# Minibinder design against a bacterial rhodanese domain-containing protein

The target is a bacterial rhodanese domain-containing protein, with the sequence: MQIKQITPPEAKAALDADPSAVYLDVRTEMEFAMGHPTGAINVPIASPDSATGGMRLNPDFLAVAQKVLPKDRPIFCGCQVGQRSQMAAQVLVQAGYTNVANVQGGFGGARDTTGWKAAGLPVSSEAGDDVSYAGLRKKAGL

The starting minibinder is: QFNPGENAFLYAYAYQVLQDLKEGRYKTAEEAFDKAKVSEKERDYFKSIMKKDPEKLKREYKKFLQ

Predicted structure:
Amino acid sequence: MQIKQITPPEAKAALDADPSAVYLDVRTEMEFAMGHPTGAINVPIASPDSATGGMRLNPDFLAVAQKVLPKDRPIFCGCQVGQRSQMAAQVLVQAGYTNVANVQGGFGGARDTTGWKAAGLPVSSEAGDDVSYAGLRKKAGL
Amino acid sequence: QFNPGENAFLYAYAYQVLQDLKEGRYKTAEEAFDKAKVSEKERDYFKSIMKKDPEKLKREYKKFLQ
């Protein structure tokens, strides 16, 4: 399945043009708390595993996403550099989401792709219940 | 219809299940699949791959988590 790719400036323009569109930040809760695109919501695809020093997949990702994200809305998946969000977008498409794109370069950027922050786009550290993973899990009944 | 080539998360998750069983985080693969709400058809498919070709799952796991 080929996932639609969009740049951070294109995602910003689309979010401005359509109030129903959502930036879905699939980074860890700590990454989100340290700074994220203004208006983004956080549903991590994976989190740090202190036992192995690596990352651990979030088994609640789809269950939470399905409770808080309408399937027909434009969803822009973003992570730090674009790889985690590519996989998250694939999960959503396989679950029946029809309007999903991956944000190339994510929040932090890759070597050859400018990220959201470096592009000078709006950044927030707000982590209230309507955007944080803890709040979204609670709304999903988890 | 179930398409296993398009389910990268479950490939990666199935590898994590193998590690979880080894480490004792779950007693059975069913417990781990229950947590992720994996369907019966998906479980049958991924249990087969876990047995036949765990290296394929490991490759997807590594790609998914960078």

All structures and outcomes here are computed predictions, untested by experiment.

## The binder's first three helices

The A8Y/D20E mutant has far lower predicted affinity than the starting design. The binder's Ala8 only grazed the target's Met87 and Gln90, while its Asp20 formed a salt bridge with the target's Arg56. The mutant cannot be placed reliably. Glutamate preserves the charge, so crowding by tyrosine is the likelier cause, though neither swap is isolated.

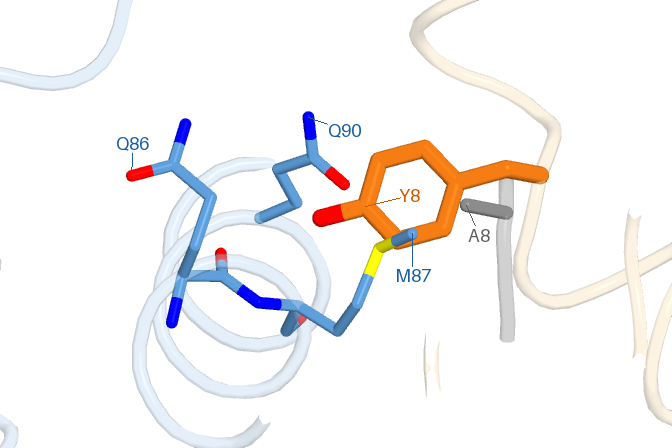
A8Y overlaid on the earlier pose near the target's Gln86, Met87 and Gln90, with the old side chain gray, the new one orange and target residues blue. Throughout, dashed lines are the polar contacts of just the one model drawn; the discussion ignores those that don't recur across predictions.

From what the model says, K37G with K47R likely diminishes binding. The binder's Lys37, in a loop, rested against the target's Ala63; its Lys47, in helix 3, had no stable contact. The mutant's pose is uncertain, but glycine would remove that packing and may loosen the loop.

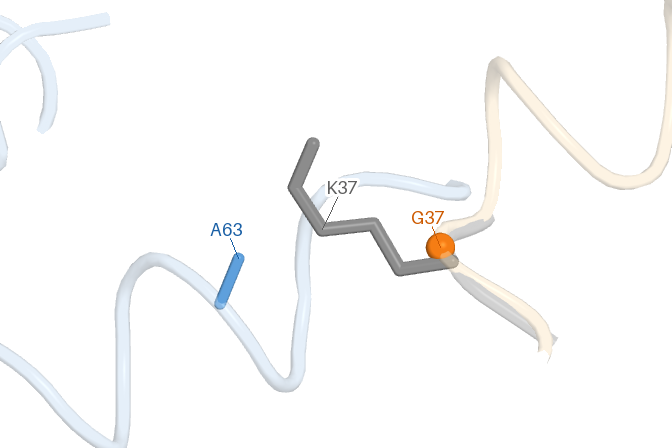
K37G overlaid on the earlier pose beside the target's Ala63.

Model output for D44E with K47Y shows severely impaired binding. Neither helix 3 position held a lasting contact with the target, and no dependable pose emerges, so the contacts offer no explanation.

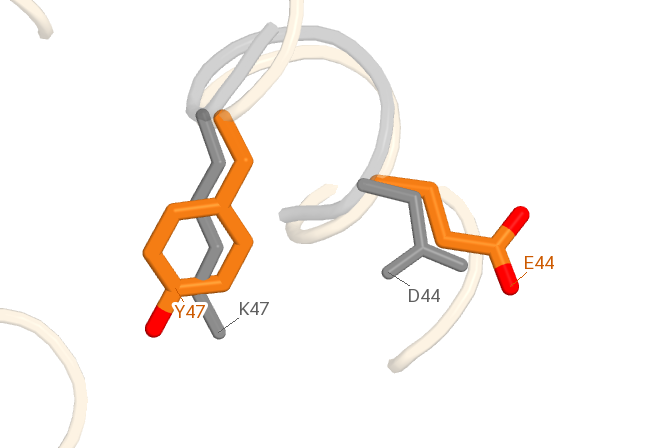
D44E and K47Y overlaid on the earlier pose, with no target residue near enough to draw.

## Along the target's Met55 to Ala63

The K35R/Y61F mutant has higher predicted affinity and becomes the running best. In helix 2, the binder's Arg35 retains the lysine's packing on the target's Pro59 and salt bridge to Asp60. In helix 4, the binder's Phe61 gives up the tyrosine's hydrogen bond to the target's Met55 backbone and merely brushes Met55 and Leu57. Contacts also disappear elsewhere, including the salt bridge from the binder's Arg25 to the target's Asp49. The gain is therefore not evident from the contacts, and belongs to the pair.

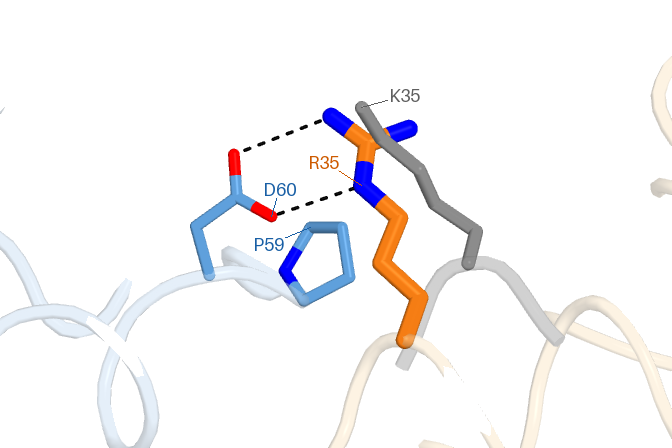
K35R beside the target's Pro59 and Asp60.

The model suggests that Q16W with F61V greatly weakens binding. The binder's Gln16, in helix 1, lay against the target's Arg56 and Leu57 and hydrogen-bonded to the Leu57 backbone. Tryptophan may be too bulky to reproduce this, and valine may fall short of the surface that the binder's Phe61 grazed. With no trustworthy pose, both remain inferences.

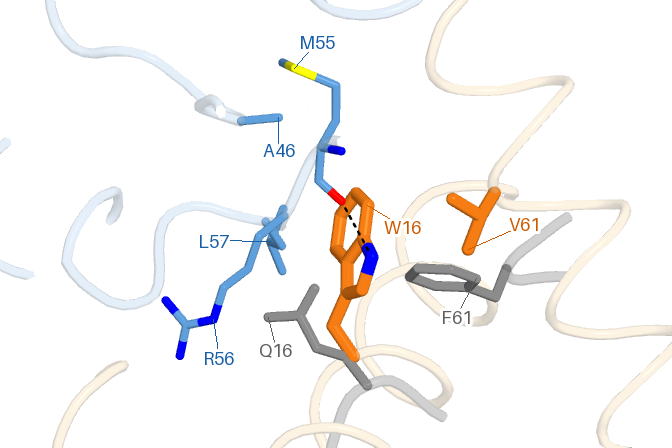
Q16W and F61V near the target's Ala46, Met55, Arg56 and Leu57.

For K37L with D44S, the model returns improved binding, and both swaps are carried forward. The binder's Leu37 packs against the target's Leu62 and Ala63, as the lysine did in the preceding design, while position 44 still makes no stable contact. Leucine plausibly suits this nonpolar patch better than a charged residue, although the serine may contribute.

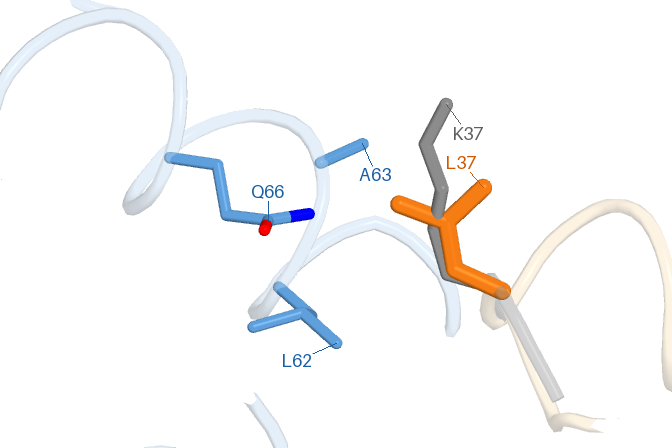
K37L beside the target's Leu62, Ala63 and Gln66.

## The binder's N-terminal end, central loop and third helix

Predicted affinity for the F2L/F9M mutant is far below that of the running best. The binder's Phe2 rested on the target's Gln94, a contact leucine loses. The binder's Phe9, in helix 1, spanned the target's Ile45, Leu57, Met87 and Val91; methionine keeps the latter two and reaches Gln90, but leaves Ile45 and Leu57. The binder's Glu6 also detaches from the target's Met1, and its Ala8 loses a backbone hydrogen bond to the target's Gln90. A broad ring may fill this hydrophobic site better than a flexible chain, though the swaps are not separated.

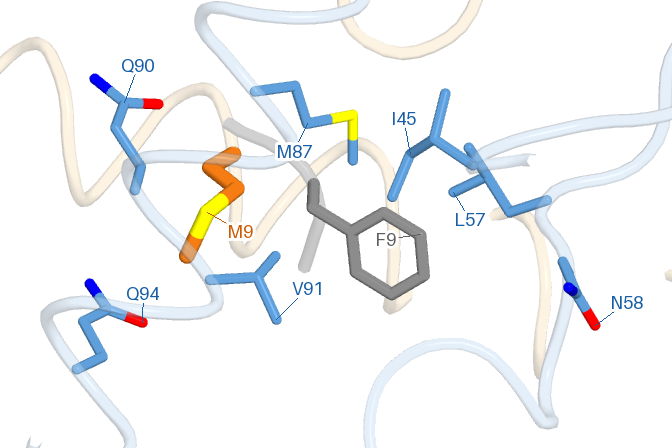
F9M among the target's Ile45, Leu57, Asn58, Met87, Gln90, Val91 and Gln94.

According to the model, K47R alone likely has little effect on binding, and it is not retained. Neither residue engages the target steadily. This suggests that glycine was the costly swap in K37G/K47R, albeit in an earlier background.

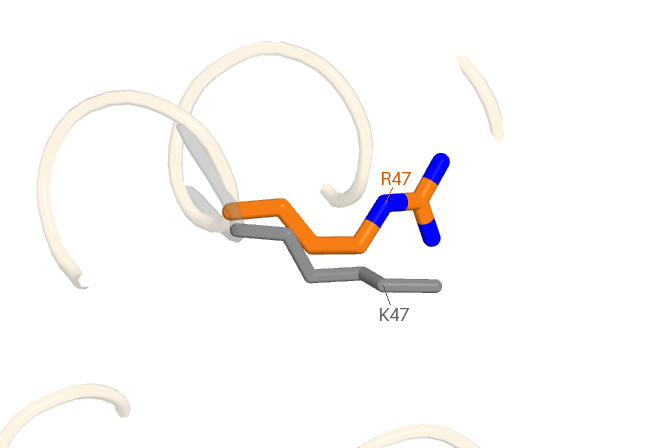
K47R, with no target residue close enough to show.

The output for L37A indicates greatly impaired binding. The binder's Leu37 covered the target's Leu62 and Ala63, and the alanine mutant has no reliable pose. This single swap isolates the position: a methyl group is probably too short to cover the patch.

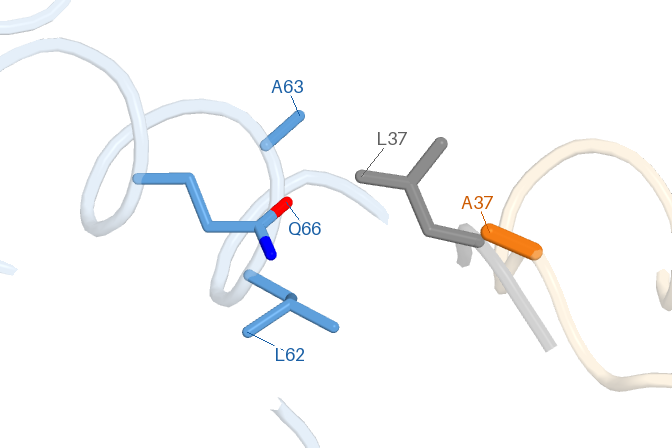
L37A near the target's Leu62, Ala63 and Gln66.

The F46I mutant exceeds the running best in predicted affinity and replaces it. This helix 3 position has no persistent target contact before or after, so the contacts cannot account for the gain. An effect on the binder's own packing is possible.

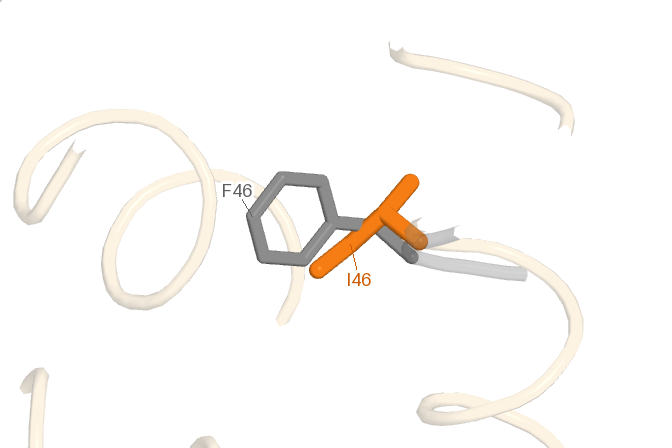
F46I, with no target residue within drawing range.

## Around the target's Leu57, Pro59 and Asp60

From the model's account, R35W with E42P likely reduces binding sharply. The binder's Arg35 packed on the target's Pro59 and paired with Asp60, whereas its Glu42 scarcely reached the target's Gln94. No clear pose remains. Tryptophan cannot form the salt bridge, and proline may disturb helix 3; either could be responsible.

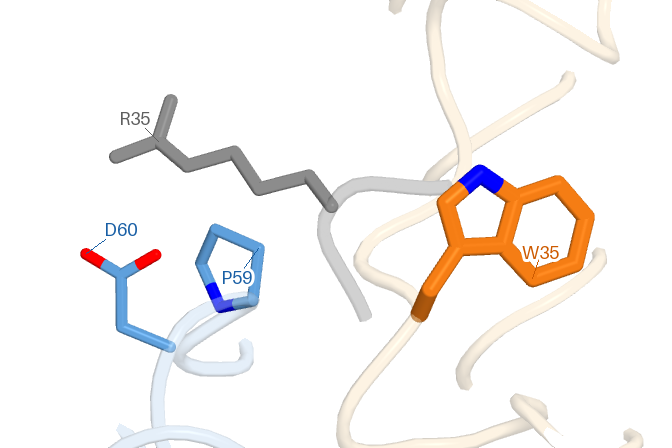
R35W overlaid on the earlier pose beside the target's Pro59 and Asp60.

Model output for Y13F with R35E points to heavily impaired binding. The binder's Tyr13, in helix 1, lay on the target's Leu57 and Pro59, and phenylalanine preserves its ring. Glutamate at 35, however, would put a negative charge by the target's Asp60. Repulsion is a plausible cause, but the pose is unresolved and the lost hydroxyl may also matter.

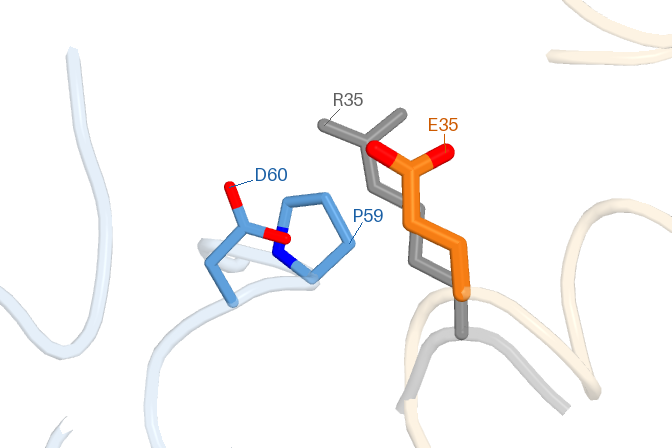
R35E beside the target's Pro59 and Asp60.

The Y13S mutant has much lower predicted affinity than the running best. The binder's Ser13 loses the packing on the target's Pro59 and only skims Leu57 and Met87. The pose shifts, and the binder's Phe9 leaves the target's Ile45 and Leu57. New contacts, such as a hydrogen bond from the binder's Tyr26 to the target's Arg56, do not compensate. Tyrosine thus appears to help seat helix 1.

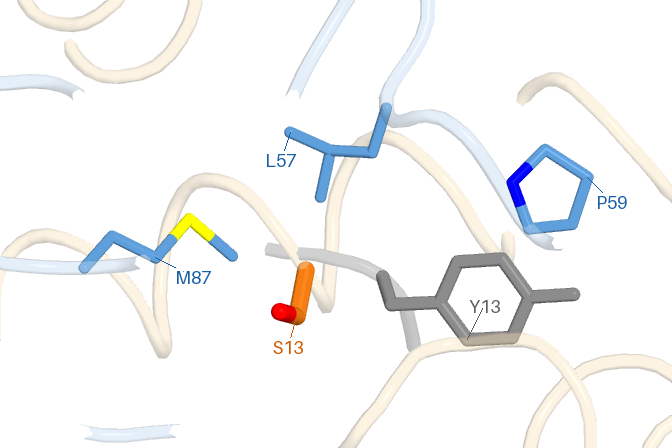
Y13S near the target's Leu57, Pro59 and Met87.

The model indicates that R35K with L37G likely diminishes binding greatly. The mutant has no dependable pose. Lysine at the binder's position 35 bridged to the target's Asp60 in the starting design, so suspicion falls on glycine, which cannot cover the target's Leu62 and Ala63. This agrees with L37A.

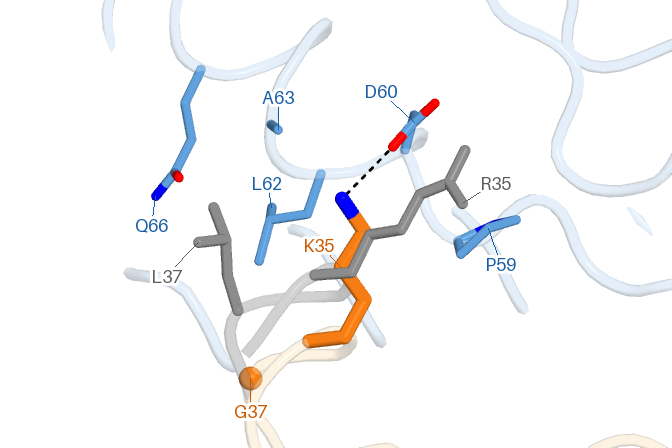
R35K and L37G near the target's Pro59, Asp60, Leu62, Ala63 and Gln66.

For F9M with R35I, the computed result is severely impaired binding. The pair removes both the ring on the target's hydrophobic site around Ile45 and the charge that paired with its Asp60. The mutant cannot be positioned with confidence, and the loss cannot be divided between the swaps.

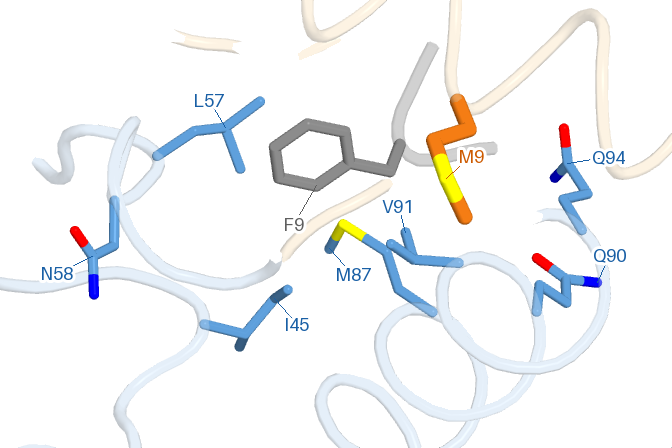
F9M near the target's Ile45, Leu57, Asn58, Met87, Gln90, Val91 and Gln94.

The D20E/L37I mutant is similar to the running best in predicted affinity and is not adopted. The binder's Ile37 still packs on the target's Leu62 and Ala63, and its Glu20 keeps the salt bridge to the target's Arg56, though it now approaches the like-charged Asp49. Elsewhere, the binder's Gly5 gains a backbone hydrogen bond to the target's Gln90, while its Arg35 nears the target's positive Arg56. Glutamate's tolerance here further implicates tyrosine in the A8Y/D20E result.

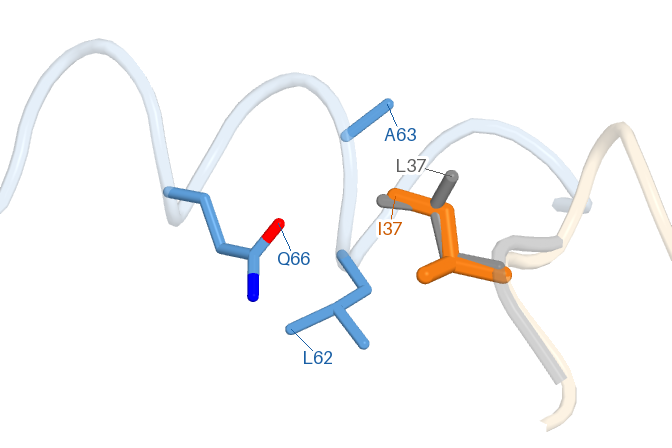
L37I beside the target's Leu62, Ala63 and Gln66.

## The interface as a whole

The best design carries K35R, K37L, D44S, F46I and Y61F. It is predicted to bind far better than the starting design, with a confidently modelled interface.

Its sequence is: QFNPGENAFLYAYAYQVLQDLKEGRYKTAEEAFDRALVSEKERSYIKSIMKKDPEKLKREFKKFLQ

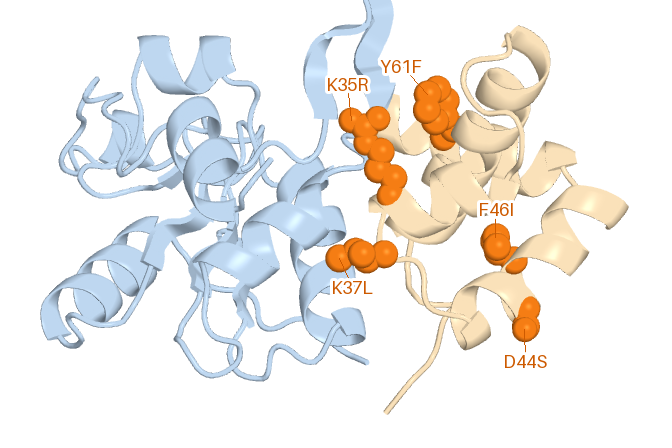
The final complex, with the target pale blue, the binder pale orange and side chains that differ from the start as orange spheres.

The predictions favor a binder with aromatic rings over the target's hydrophobic surface: Phe9 across the target's Ile45, Leu57, Met87 and Val91, and Tyr13 on its Leu57 and Pro59. The binder's Phe61, Phe64 and Leu65 extend this cover around the target's Met55 and Leu57, although the last two were never varied. Binder position 37 is best served by a sizeable aliphatic residue, leucine or isoleucine, against the target's Leu62 and Ala63.

Around this core, the predictions favor a long, positive side chain at binder position 35 for the target's Asp60, an acidic one at 20 for its Arg56, and glutamine at 16 for its Leu57 backbone. They argue most directly against small residues at binder positions 13 and 37. Paired swaps also caution against bulk at 8 or 16, methionine at 9, and removing or reversing the charge at 35. Helix 3 hardly meets the target, yet isoleucine is favored at its position 46, so residues outside the interface cannot be assumed neutral.